Target, Immunity MXAN-0049 protein domain-containing protein from Gammaproteobacteria: MYFKLINDIHYESSVNIYEPEGLPVEFDLMSGFMMSADIKTPLVYTTDAAKGDEIRDFWDSSFLLMSKKFLQLVQQAGVDNLQVYPAVIKSLEDGTVWENYFGVNILGLISCAVLSKSSYDEIMPGHYAFDELAIDLSKTQETLLFRLQEHSPTILMHNDIGKHIVDNDPDGELKGWSVDDVIQ

Starting design, a 66-residue minibinder: SELEKLVRRLQMEAKEFVSLVPSEEEFIQPASKILKVLMRVNNIKLTDEELEEIKDIMKEFYKENR

Folding the sequences together gives this model.
Amino acid sequence: MYFKLINDIHYESSVNIYEPEGLPVEFDLMSGFMMSADIKTPLVYTTDAAKGDEIRDFWDSSFLLMSKKFLQLVQQAGVDNLQVYPAVIKSLEDGTVWENYFGVNILGLISCAVLSKSSYDEIMPGHYAFDELAIDLSKTQETLLFRLQEHSPTILMHNDIGKHIVDNDPDGELKGWSVDDVIQ
Amino acid sequence: SELEKLVRRLQMEAKEFVSLVPSEEEFIQPASKILKVLMRVNNIKLTDEELEEIKDIMKEFYKENR
């Protein structure tokens, strides 16, 4: 059983997080391919938040950023197909640094969309945007966390990961993540 | 802001098409299709002014990433 791993649409933070400057064009945390580029770490993200403001544990945007706690729970659930880049978030307002963050590249594109059961627009030949995603479970090979070949920004997460996160965060202290249904 | 979050998601999803089209005019077509899907899924309605602002932002995004 799989879900889409997504940003929490009900998270009402006004805090913005901005990408590091000066990254090479080939640096891409959303591709699903292993990067070989020599990237200086820690990656330095910036924010308009100040000391005492809440910073999300999960951010899926033009980058994929996880707090150490969130990432540890994902890895403890059995995920082993990640490139992980130490990262910090630095306040533009007061110079506060949050040091327990990581840029994450999920390795692997799996073709498992069932277009005949999905609702989608074809953006260009072979490239899709889904309103409703259906997948073929027999094609997932029980991979716990992967990107959809038919739309690489889509992250598919096995229920075992979501269950492990919830079981180890009973008070809901990890912020900014959610799941969305997939027809399967 | 909700508009800013929508635009950042649109940029992320559209990024792969920067290398697949030869011009910013041709880039706006796939970007607009993605935006329509994002608006439907998230139940977002935008004014014509907001849509034109997003179009301008995506043109600049193409120039910066090609």

The target site combines strands, carrying W59, D60, D121–M124, H127 and A129–D131, with loops that include S13–N16, D28, M30, R56, S61, S62, H151 and P153. All structures and binding effects here are computed estimates, untested by experiment. Replaced residues always belong to the binder, and their contact partners to the target.

## Step 1

Q: The starting design has no reliable pose, so the contacts of M12, in helix 1, are unknown. What does M12→Y do?

A: It outperforms the start in silico and is carried forward. Y12 hydrogen-bonds to target D28 and rests against D28, M30, S62 and P153. A ring tipped with a hydroxyl probably suits this partly greasy, partly polar patch.

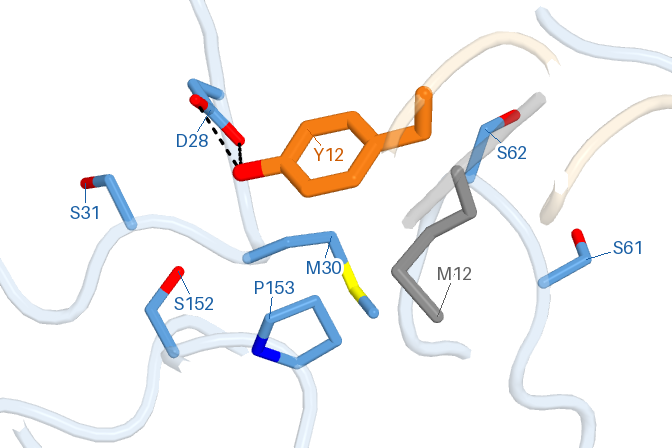
M12→Y near target D28, M30, S62 and P153, with the old side chain gray, the new one orange and target residues blue. Here and below, any dashes link polar atoms that lie close in one sampled model; some don't hold up in repeat predictions, and the text doesn't count them.

## Step 2

Q: Y12 holds those contacts, while K15, also in helix 1, grazes target D28. How does Y12→F + K15→L fare?

A: The pair is predicted to be severely damaging, leaving no reliable pose. Both the hydroxyl and a positive charge near D28 disappear, and either loss could contribute.

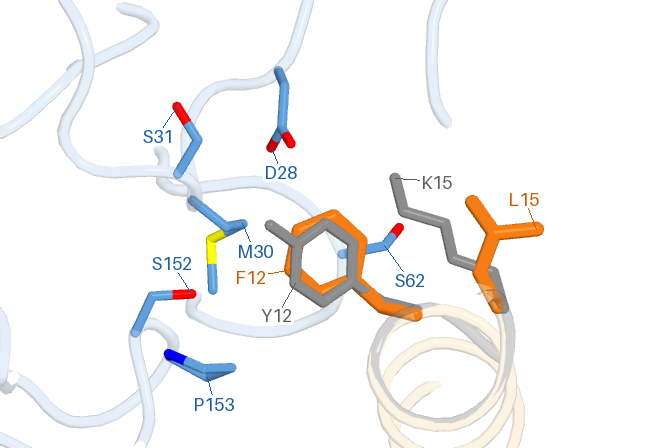
Y12→F + K15→L overlaid on the earlier pose, near target D28, M30 and P153.

## Step 3

Q: R9, in helix 1, forms a salt bridge with target D60 and lies against S61, hydrogen-bonding to its backbone. What about R9→F?

A: It underperforms badly in silico, and the pose becomes uncertain. Phenylalanine can supply neither polar interaction, which likely explains the loss.

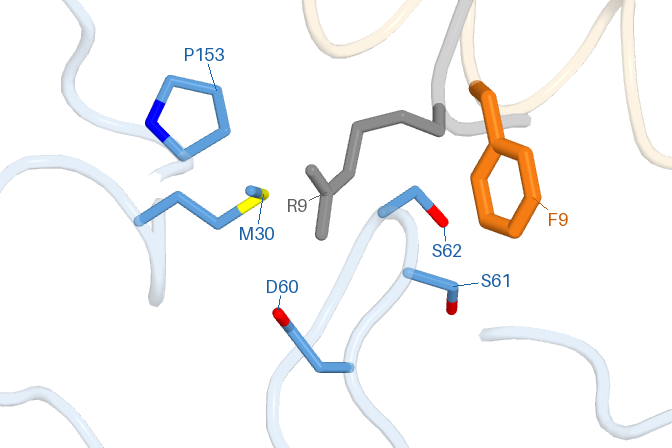
R9→F beside target D60, S61 and S62.

## Step 4

Q: E16, in helix 1, hydrogen-bonds to target H127. What follows from E16→T?

A: The prediction is a damaging change, with no dependable pose. Threonine may be too short to reach the histidine, and it favors helices less.

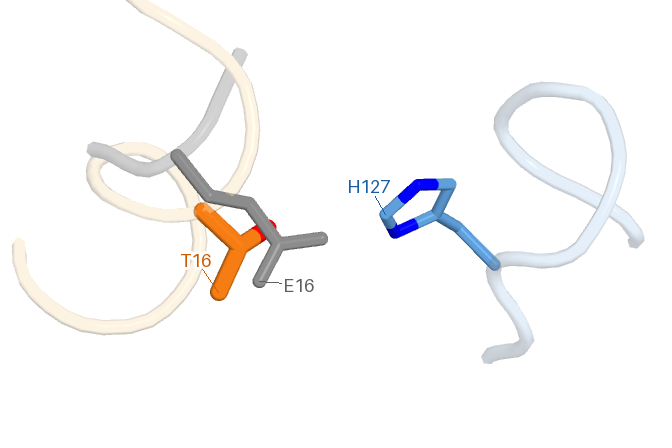
E16→T overlaid on the earlier pose, beside target H127.

## Step 5

Q: Y12 bonds to target D28 and covers M30, S62 and P153. How does Y12→E compare?

A: This variant underperforms in silico and has no settled placement. Glutamate gives up the ring and would probably be repelled by D28.

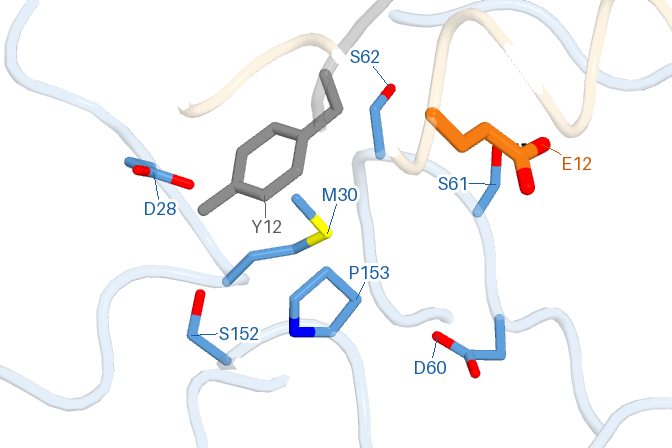
Y12→E near target D28, M30 and P153.

## Step 6

Q: E13, in helix 1, hydrogen-bonds to target H151 and leans on P153. What does E13→Q do?

A: Heavy damage is predicted, and the pose is no longer reliable. Glutamine is similar in size and can still hydrogen-bond, so the negative charge may be what matters.

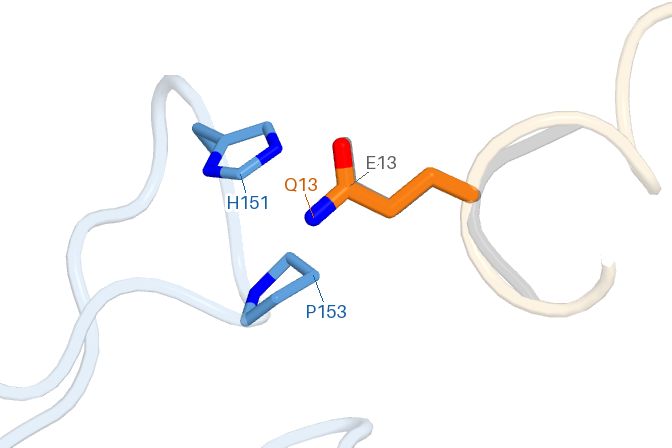
E13→Q overlaid on the earlier pose, near target H151 and P153.

## Step 7

Q: Y12 spans target D28, M30, S62 and P153. What happens with Y12→I?

A: Isoleucine underperforms tyrosine in silico, with no clear pose. It is hydrophobic, but presumably lacks the reach and the hydrogen-bond donor this patch favors.

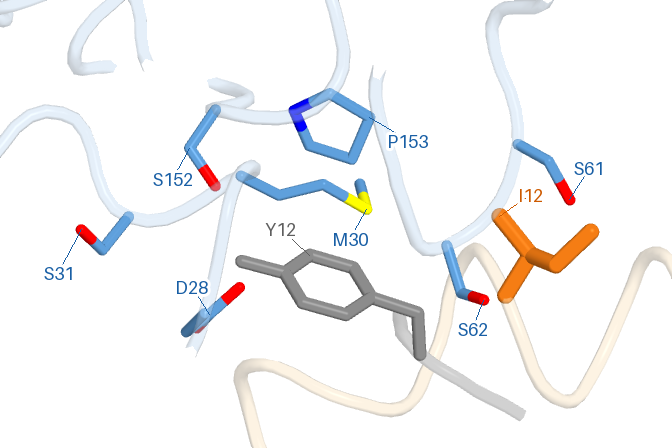
Y12→I near target D28, M30, S62 and P153.

## Step 8

Q: In helix 1, E4 touches target N16 and Y18, hydrogen-bonding to the latter, while E16 bonds to H127. How does E4→A + E16→Y fare?

A: Together they are predicted to be very damaging, and no reliable pose emerges. Polar contacts at both ends of the helix are at stake, so neither replacement can be singled out.

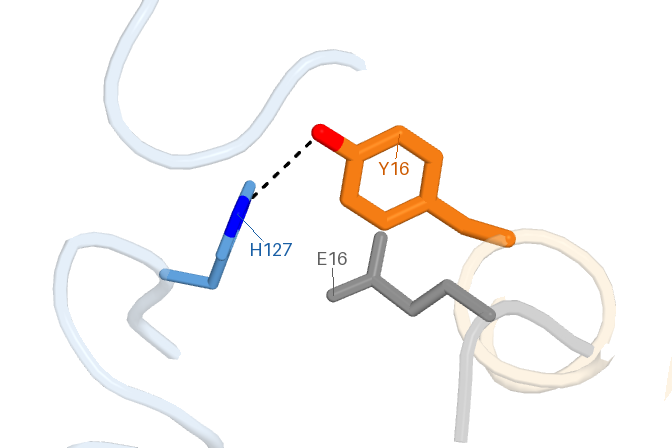
E16→Y beside target H127.

## Step 9

Q: Y12 meets target D28 with its hydroxyl and M30 and P153 with its ring. What does Y12→F do alone?

A: It underperforms in silico, leaving the pose uncertain. Only the hydroxyl is missing, which points to the D28 hydrogen bond as important. The loss is smaller than in step 2, suggesting that K15→L added harm there.

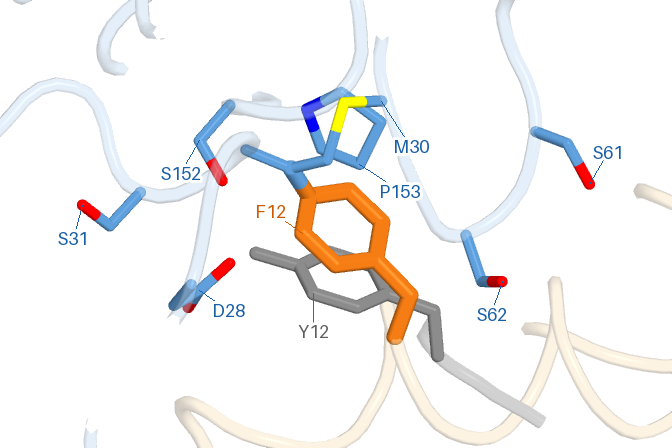
Y12→F near target D28, M30, S62 and P153.

## Step 10

Q: K5, in helix 1, lies against target W59 and S61, close to the like-charged R56. What comes of K5→R?

A: It outperforms the best design so far by a wide margin in silico and is kept. R5 retains those neighbors and adds target N7 and D60, while binder R8 loses touch with target Y18. Arginine's broad, flat tip may pack better here, despite the continuing proximity of R56.

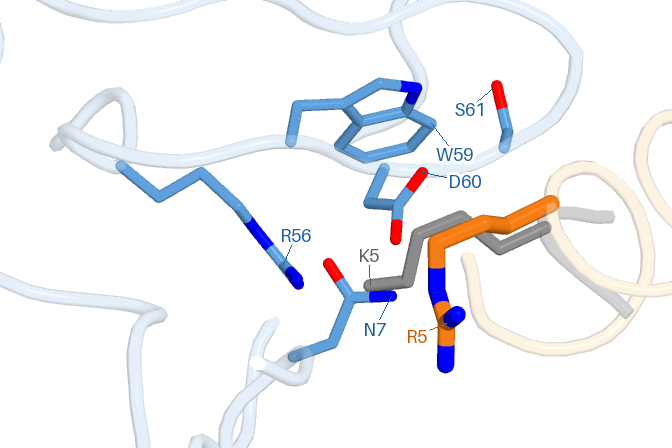
R5 replacing K5 among target N7, R56, W59, D60 and S61.

## Step 11

Q: R8, in helix 1, only brushes target S61 and S62. What is the effect of R8→P?

A: Proline is predicted to be advantageous and is carried forward. P8 merely skims S62. Binder E4 trades its packing on target N16 and Y18 for a hydrogen bond to N16 and now sits near the like-charged D48, while binder S1 leaves target S14. The start of the helix seems to shift, but these contacts do not explain the gain from a residue that usually disrupts helices.

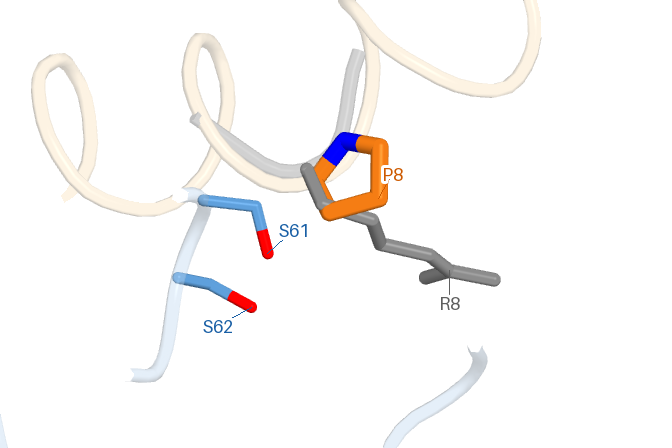
R8→P near target S61 and S62.

## Step 12

Q: R5 now hydrogen-bonds to the backbone of target S13 and touches W59, still near R56. V37, in helix 2, rests on A129. How does R5→Q + V37→Y fare?

A: The pair outperforms the best design so far in silico, and both are kept. Q5 bonds to the backbone of target S13 and V15, Y37 covers A129, F130 and H151, and binder P30 gains contact with target M124. Relief of charge repulsion, broader aromatic packing or both could be responsible.

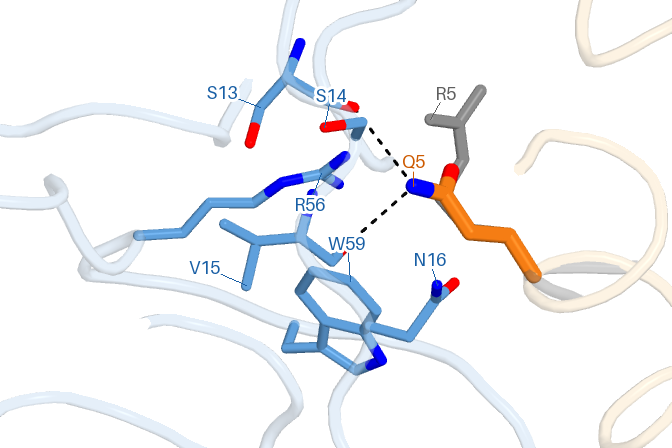
R5→Q near target S13, V15, R56 and W59.

## Step 13

Q: R9 still engages target D60 and S61, and E16 bonds to H127. What about R9→F + E16→N?

A: In silico, this combination underperforms severely. F9 touches S61 without the salt bridge or hydrogen bond, and N16 of the binder finds no steady partner. Binder E13 gains packing on target H151 and binder K33 bonds to the backbone of target E122, apparently without compensating. Steps 3 and 4 suggest that both replacements could hurt.

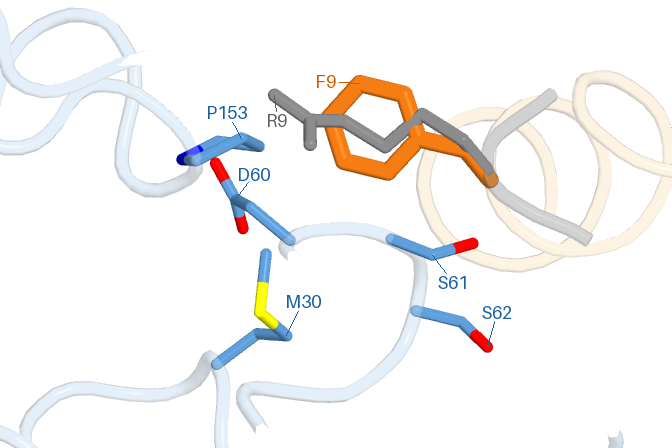
R9→F near target D60, S61 and S62.

## Step 14

Q: Q5 hydrogen-bonds to the backbone of target S13 and V15. What does Q5→S do?

A: Serine is predicted to be tolerated, with about the same result, and Q5 stays. S5 barely reaches target N16 and S61, so the backbone bonds appear dispensable in this design.

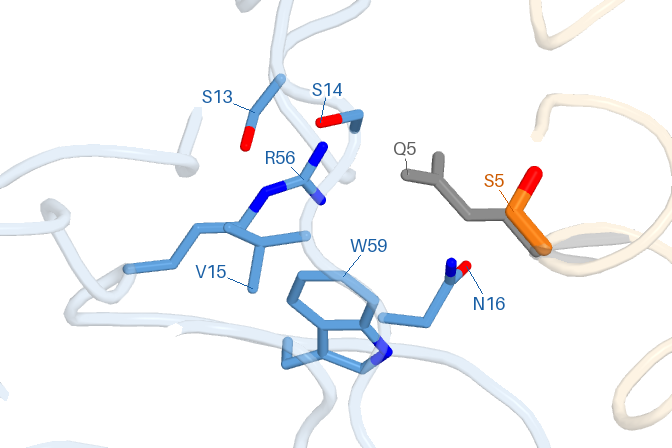
Q5→S near target S13, V15 and N16.

## Step 15

Q: E13 contacts target H151 and P153, while V41, in helix 2, lightly touches I9 and F130. How does E13→W + V41→A compare?

A: Severe damage is predicted, with no trustworthy pose. Losing the charge of E13 would fit step 6, though tryptophan's bulk or the smaller side chain at 41 may contribute.

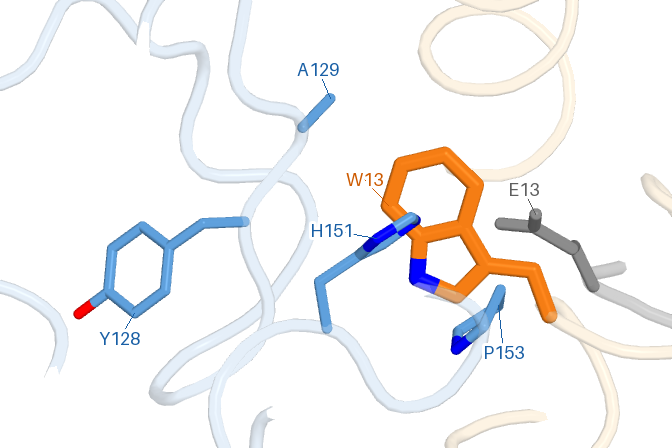
E13→W near target Y128, A129, H151 and P153.

## Step 16

Q: V21, in a loop, rests on target M124, and K33, in helix 2, on I123. What follows from V21→A + K33→Q?

A: The pair underperforms in silico and is not kept. A21 has no steady contact, Q33 still touches I123, and binder R40 gains a salt bridge with target D121. Lost packing on M124 is a plausible cause, but neither replacement is tested alone.

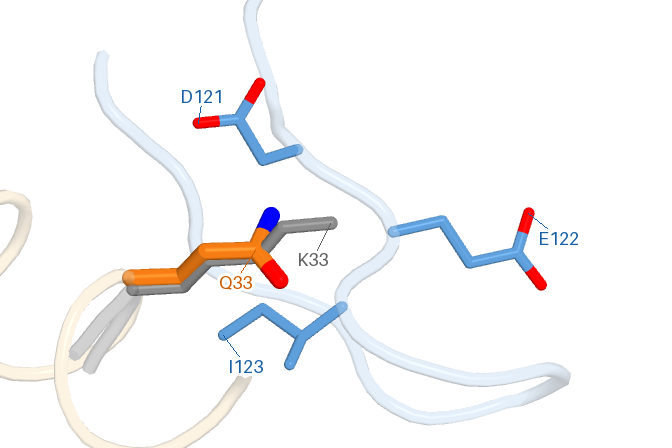
K33→Q near target D121, E122 and I123.

## The final design

The best design overall comes from step 12 and carries K5→Q + R8→P + M12→Y + V37→Y. It has a confidently modeled interface and far outperforms the start in silico.

Final sequence: SELEQLVPRLQYEAKEFVSLVPSEEEFIQPASKILKYLMRVNNIKLTDEELEEIKDIMKEFYKENR

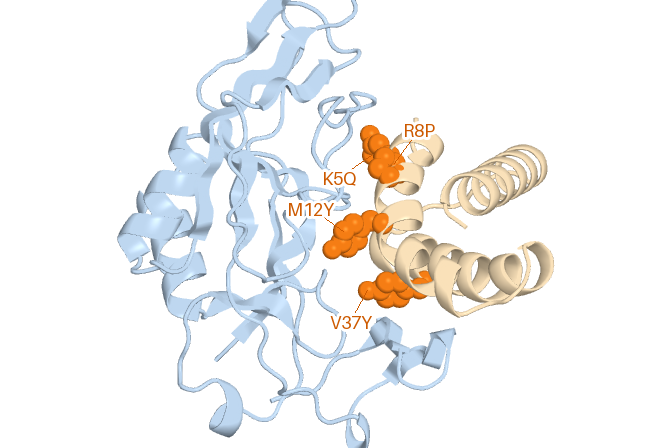
The final complex, with the target pale blue, the binder pale orange and side chains that differ from the start as orange spheres.

## What this target wants

The predictions favor specific polar partners along binder helix 1: arginine at 9 for target D60 and S61, tyrosine at 12 for D28 and the M30/P153 patch, and glutamates at 13 and 16 for H151 and H127.

The model also places binder F17, L20, V21, P30, K33 and I34 against the hydrophobic target stretch I123–M124, Y37 across A129, F130 and H151, and R40 in a salt bridge with D131. None of these is tested in isolation. Position 5 is more flexible: arginine beats lysine early on, and glutamine and serine perform alike later. Proline at 8 is favored for unclear reasons.

The predictions argue against removing the hydroxyl or ring at 12, neutralizing E13, shortening E16, or trading the charge of R9 for a hydrophobic ring.